Nanobody variants against a Saccharomycetales ribosomal protein/NADH dehydrogenase domain-containing protein

The binder covered a surface where helices lie beside beta strands, with hydrophobic side chains flanked by charged ones. The target was a ribosomal protein/NADH dehydrogenase domain-containing protein from Saccharomycetales, and the binder was a nanobody (VHH). Every structure and outcome here is a prediction from a modeled interface, and none was measured.

Target sequence: MSKYVLPKAVKEIRFHLSQVAEASTPLRNFLVSSYPTLHKNNPALPILIREAQSAKPTVFVRFEKGVEVKKDLNGLDKSQIEGELKNLLGI

Starting nanobody: QWQLVESGGGLVQAGGSLRLSCTASGFTSSDYYIGWYRQTAGNEREWVAFIISEGLKLYADSVKGRFTISRDNAKNTVYLQMNSLKPEDTAVYYCAAEPRDSPDGSWGQGTPVTVSS

The two are predicted to dock like this:
Amino acid sequence: MSKYVLPKAVKEIRFHLSQVAEASTPLRNFLVSSYPTLHKNNPALPILIREAQSAKPTVFVRFEKGVEVKKDLNGLDKSQIEGELKNLLGI
Amino acid sequence: QWQLVESGGGLVQAGGSLRLSCTASGFTSSDYYIGWYRQTAGNEREWVAFIISEGLKLYADSVKGRFTISRDNAKNTVYLQMNSLKPEDTAVYYCAAEPRDSPDGSWGQGTPVTVSS
């Protein structure tokens, strides 16, 4: 089964993180390692990455009919972030 | 209006290097995320690299370690340094800008790169 082949109901993923804060380092590292696979396997899916100095590491997933869920990633390591993202995406 | 202009493409032998430039006009590059895509005949455009910040640059696996993306905000220009080029890198290279507050993006006109064996 291909890694990160997402359900069609997933319409957008948005990550918020800080370009400077240490709290965002695990998410930054996750993106460096996993964004290529996410994009390759879902080329039409918008994956938005937004940095701000005071941003807490957070992921938002938008589904059909405007449904959006949010997960605070603060305090999680890279593998925990992957697990939470898979849980949100239903994979 | 604003536009993206790519330059730097050409013919190069395998193992060689090229540096592509993408200059944005009509807005500052701080308002947009800029990346590179490429397209071979008969295929969809393939993502190559994306620069979010100096601390967050993303690369397709096929180019990681060979290509480097960088930005000069004072010039509204994003560069793609392509080293150790292979014939498989032959494509038309496009830059794209995505507005931070909008899903709509824009494409440059493309710059052809040919890598001969």

Residues are numbered sequentially along each chain, without an antibody numbering scheme. Target residues are marked as such, and all others belong to the binder.

In the starting model, Y33 in CDR1 lay against target I49 and hydrogen-bonded to its backbone. In CDR2, I52 touched target I49 and E51, S53 hydrogen-bonded to that glutamate, and L56 rested against it. On the helical side, L58 met target V32 and Y35, while framework W47 covered target Y35, P36 and H39. Each variant was made from the best design so far and compared with it.

1. R100->S ranked worse than the starting design and was dropped. This CDR3 arginine had no steady contact with the target, and the serine variant could not be placed with confidence. The change removed a long, positive side chain, but the contacts did not explain why that mattered.

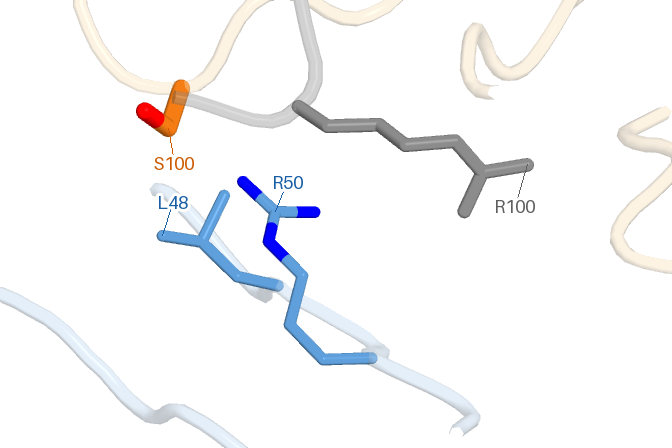
R100->S near target L48 and R50, laid onto the earlier pose, with the old side chain gray, the new one orange and target residues blue. Throughout, dashed lines are the polar contacts of just the one model drawn; the text goes by what most predictions agree on, which may be fewer bonds.

2. With S53->K, the design ranked far worse. The CDR2 serine had hydrogen-bonded to target E51, and the variant had no reliable pose. Lysine can pair with glutamate, but it may have been too long for a place where a small hydroxyl already reached its partner.

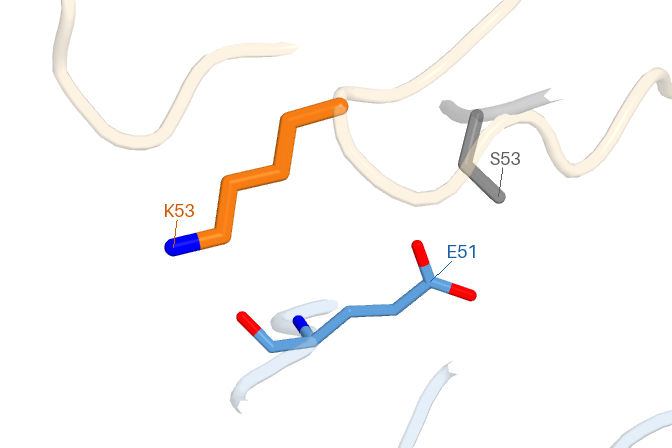
S53->K beside target E51, laid onto the earlier pose.

3. L56->D and L58->D together ranked worse. In CDR2, L56 had rested on target E51, and L58 on target V32 and Y35. The new pose was uncertain. One aspartate would have faced a like charge and the other a hydrophobic patch, so either could have been responsible.

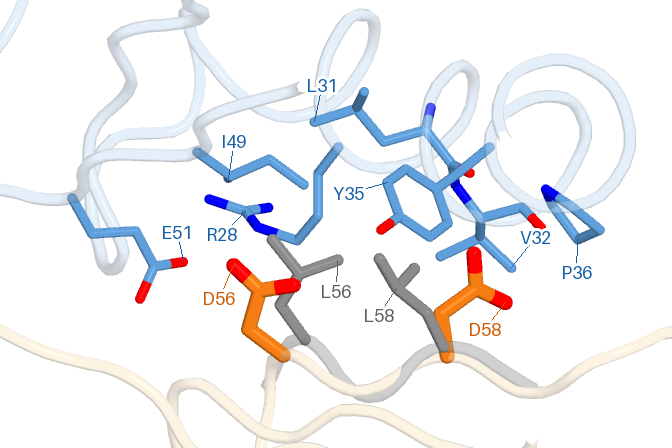
L56->D and L58->D laid onto the earlier pose, among target residues including V32, Y35 and E51.

4. The variant carrying L58->I and P99->S ranked far worse, and its position on the target was unresolved. Isoleucine branches closer to the backbone than leucine, which may have spoiled the fit against target V32 and Y35. P99 had no steady contact, but losing a proline could have loosened CDR3.

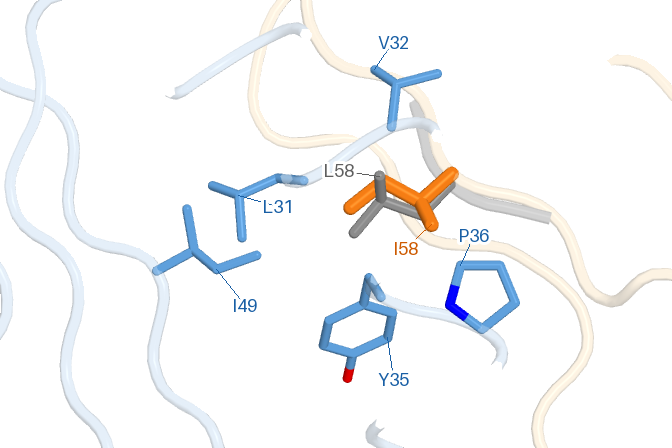
L58->I with target L31, V32, Y35, P36 and I49.

5. L58->M alone ranked far worse. Leucine's packing against target V32 and Y35 gave way to a model with no dependable pose. Methionine is also hydrophobic, but longer and more flexible, which suggested that this helical patch depended on leucine's shape.

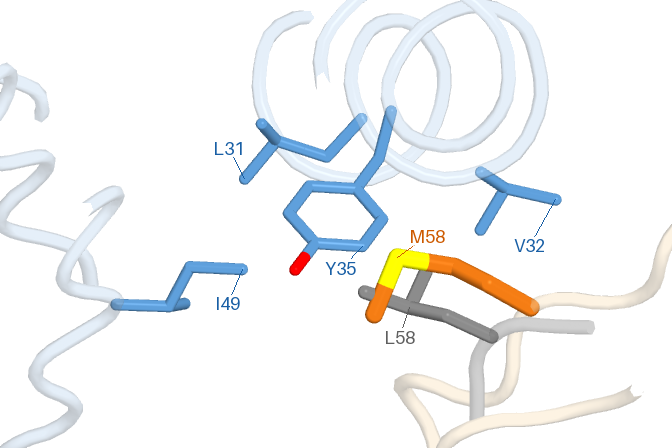
L58->M with target L31, V32, Y35 and I49.

6. Combining P99->D with R100->Y gave a design that ranked worse. Neither CDR3 residue had been in steady contact, and the variant could not be positioned reliably. The loop lost a rigid residue and became more negative, but no contact accounted for the result.

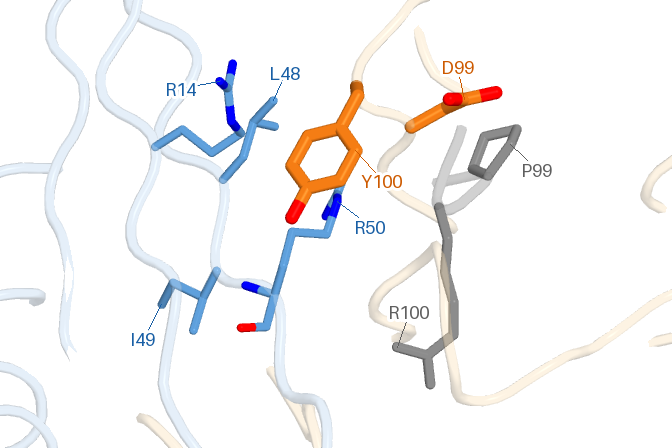
P99->D and R100->Y laid onto the earlier pose, near target R14, L48, I49 and R50.

7. Y33->F with L56->Y ranked far worse, so the starting design still stood. Phenylalanine lacks the hydroxyl that probably made the bond to the backbone of target I49, and tyrosine may have been too bulky where L56 met target E51. No trustworthy pose emerged, and the two effects could not be separated.

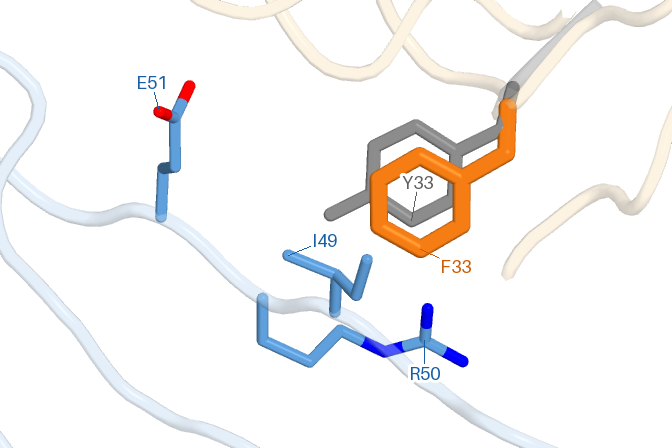
Y33->F laid onto the earlier pose, beside target I49, R50 and E51.

8. I34->M ranked better and was carried forward. Neither side chain at this CDR1 position made steady contact with the target, so the contacts did not explain the gain. This position usually points into the nanobody core, where methionine might have adjusted the support for neighboring Y33.

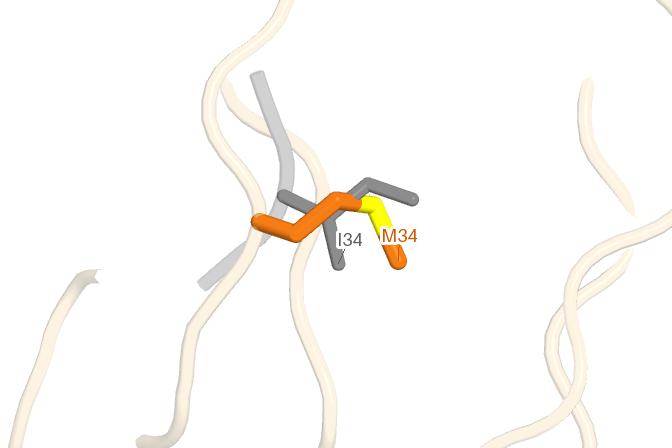
I34->M, with no target residue close enough to be drawn.

9. Paired with R100->D, L58->I ranked far worse than the best design so far. L58 had sat against target V32 and Y35, while R100 now grazed target P46, L48 and R50. The variant's placement was uncertain. Aspartate might have suited target R50, but any such benefit did not rescue a design with isoleucine at 58.

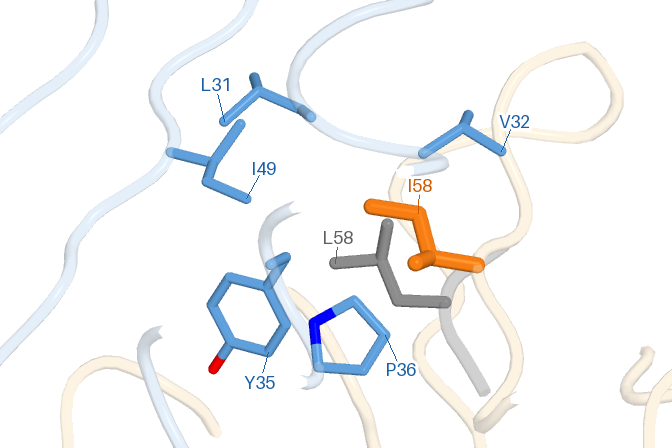
L58->I among target L31, V32, Y35, P36 and I49.

10. E98->R together with R100->S ranked better, and both CDR3 changes were kept. E98 had made no steady contact, whereas R98 brushed target L48. S100 settled against target R50, which the arginine had only grazed, although Y33 lost its hydrogen bond and packing with target I49. Moving the positive charge away from target R50 may have helped. Serine alone had ranked worse in variant 1, so its value apparently depended on R98, M34 or both.

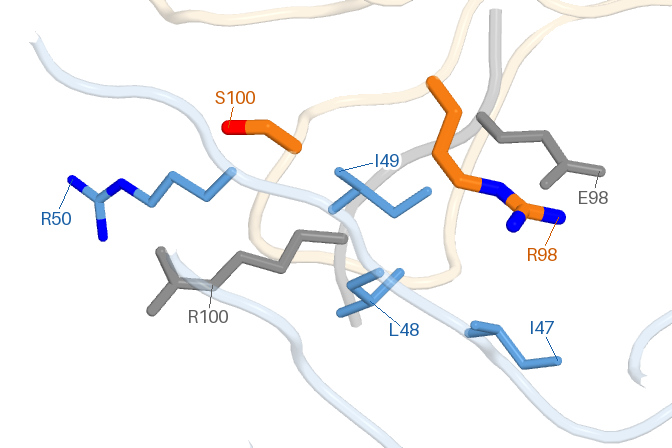
E98->R and R100->S near target I47, L48, I49 and R50, with the old binder laid onto the new pose.

11. After G55->D, the design ranked worse. The CDR2 glycine had lightly touched target R28, and aspartate made only glancing contact with target Q19 and R28, forming no salt bridge. Elsewhere, L56 gained packing against target R28, and R98 a hydrogen bond to the backbone of target I47. These gains did not explain the decline, though an unpaired carboxylate may have been costly.

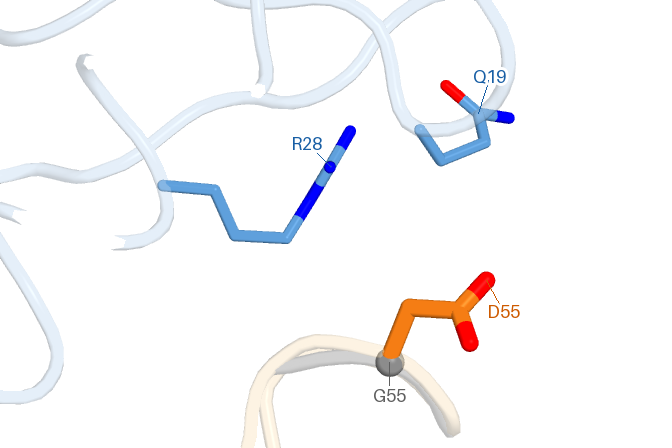
G55->D beside target Q19 and R28.

12. G55->R and P103->A ranked better, and both joined the best design so far. Where glycine had only skimmed target R28, arginine lay against it despite their like charges and hydrogen-bonded to the backbone of target Q19. In CDR3, A103 kept the proline's contact with target P46, and in CDR1, D31 gained a salt bridge to target R50. Arginine's reach was a plausible cause, but neither change was tried alone.

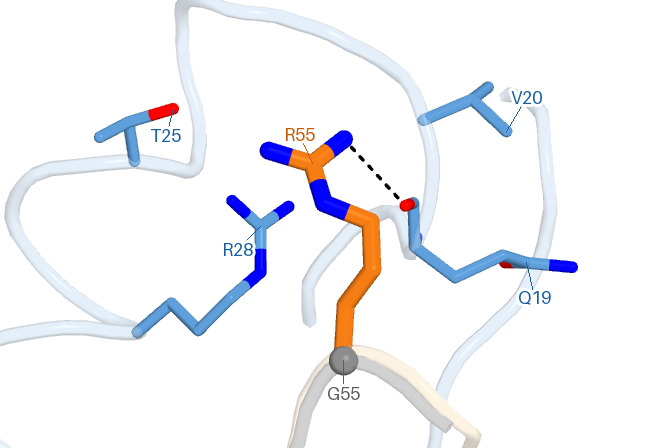
G55->R with target Q19, V20, T25 and R28.

13. The pair S29->V and R55->L ranked far worse. Position 29 in CDR1 had no steady contact before or after. L55 still leaned on target R28 but lost the bond to the backbone of target Q19. D31 and S100 also lost their contacts with target R50, while Y33 regained its bond and packing with target I49. The loss of arginine's polar tip probably mattered, although valine could have contributed.

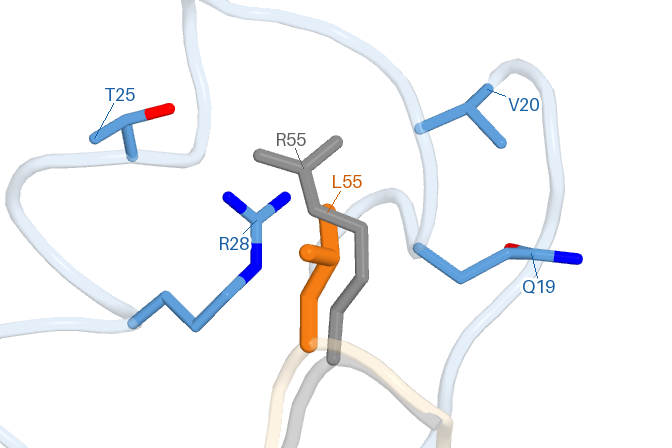
R55->L with target Q19, V20, T25 and R28.

14. With I52->A and L58->K, the design ranked far worse and had no convincing pose. Alanine removed most of the side chain that had touched target I49 and E51, and lysine put a charge where leucine had met target V32 and Y35. Either could have disrupted the packing of CDR2.

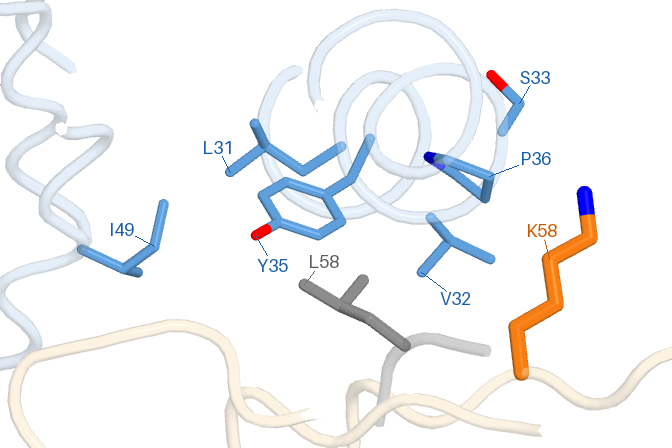
L58->K among target residues including L31, V32, Y35 and I49.

15. G105->L ranked better and was retained. Neither glycine nor leucine at this CDR3 position held a steady target contact, leaving the gain unexplained. Replacing a flexible glycine may have steadied the loop.

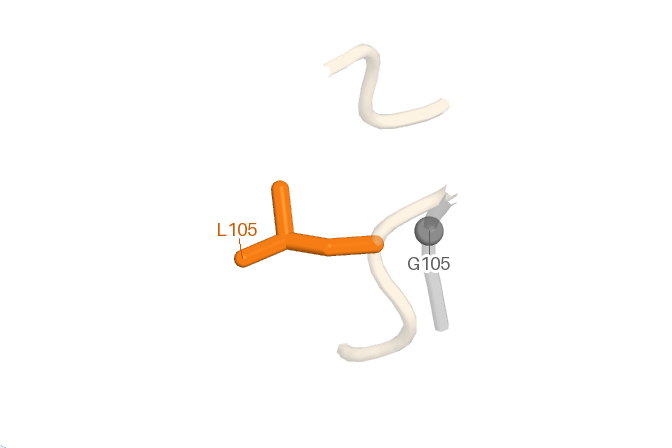
G105->L, with no target residue near enough to be drawn.

16. The S100->Q variant ranked worse. Serine had sat against target R50, whereas glutamine only brushed target L48 and R50. D31 lost its salt bridge to target R50, R98 lost its packing against target L48, and the Y33 hydrogen bond moved from the backbone of target I47 to that of target I49. The longer side chain seemed to disturb the fit along this strand.

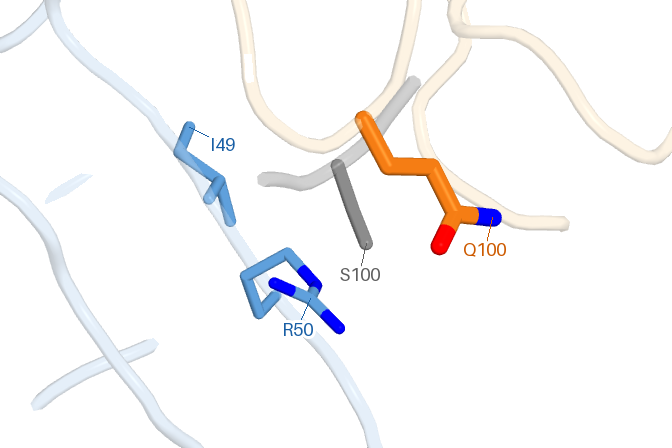
S100->Q beside target I49 and R50.

17. Y33->H ranked worse and was not kept. Tyrosine had hydrogen-bonded to the backbone of target I47 and rested on target I49, while histidine kept only a faint touch on the latter. R55 also lost a hydrogen bond it had by then made to the backbone of target V20. Histidine was probably too short to match tyrosine's reach.

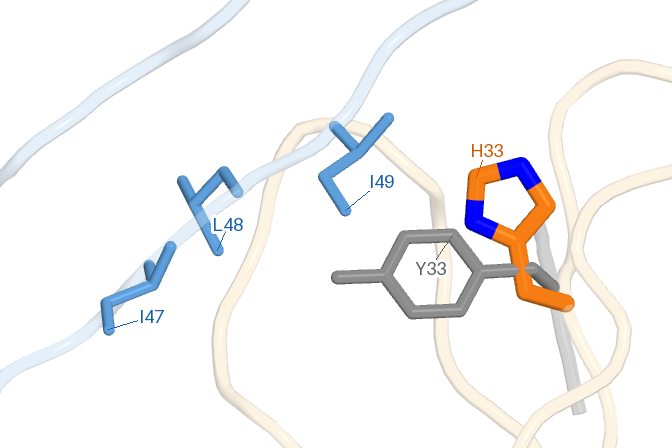
Y33->H beside target I47, L48 and I49.

The best design overall was variant 15, which carried I34->M, G55->R, E98->R, R100->S, P103->A and G105->L. It ranked far better than the start, and its interface was predicted with confidence.

Final nanobody: QWQLVESGGGLVQAGGSLRLSCTASGFTSSDYYMGWYRQTAGNEREWVAFIISERLKLYADSVKGRFTISRDNAKNTVYLQMNSLKPEDTAVYYCAARPSDSADLSWGQGTPVTVSS

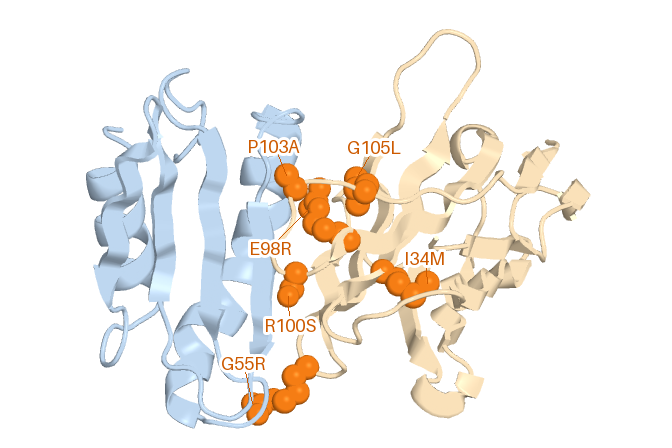
The final complex, with the target pale blue, the binder pale orange and side chains that differ from the start as orange spheres.

On the target's helical face, the predictions favored well-fitted hydrophobic side chains: L58 against target V32 and Y35, F50 against target Y35, and W47 across target Y35, P36 and H39. Around target E51, they favored aliphatic I52 and L56 and the small hydroxyl of S53. Of these positions, only 53 and 58 were changed alone. The favored residue at 55 was arginine, which in the final model reached the backbone of target V20 and formed a salt bridge with target E22, despite lying against target R28.

Along the target's strand, the predictions favored Y33 and R98, both long enough to hydrogen-bond to the backbone of target I47 while resting on target I49 and L48, respectively. Acidic D31 and small S100 met target R50, and A103 touched target P46. M34 and L105 improved the ranking without steady contacts.

The predictions argued against replacing L58, even with another hydrophobic residue, and against giving up tyrosine at 33. They also disfavored lysine at 53, aspartate and probably leucine at 55, and glutamine at 100. Serine at 100 was favored only alongside R98 and M34.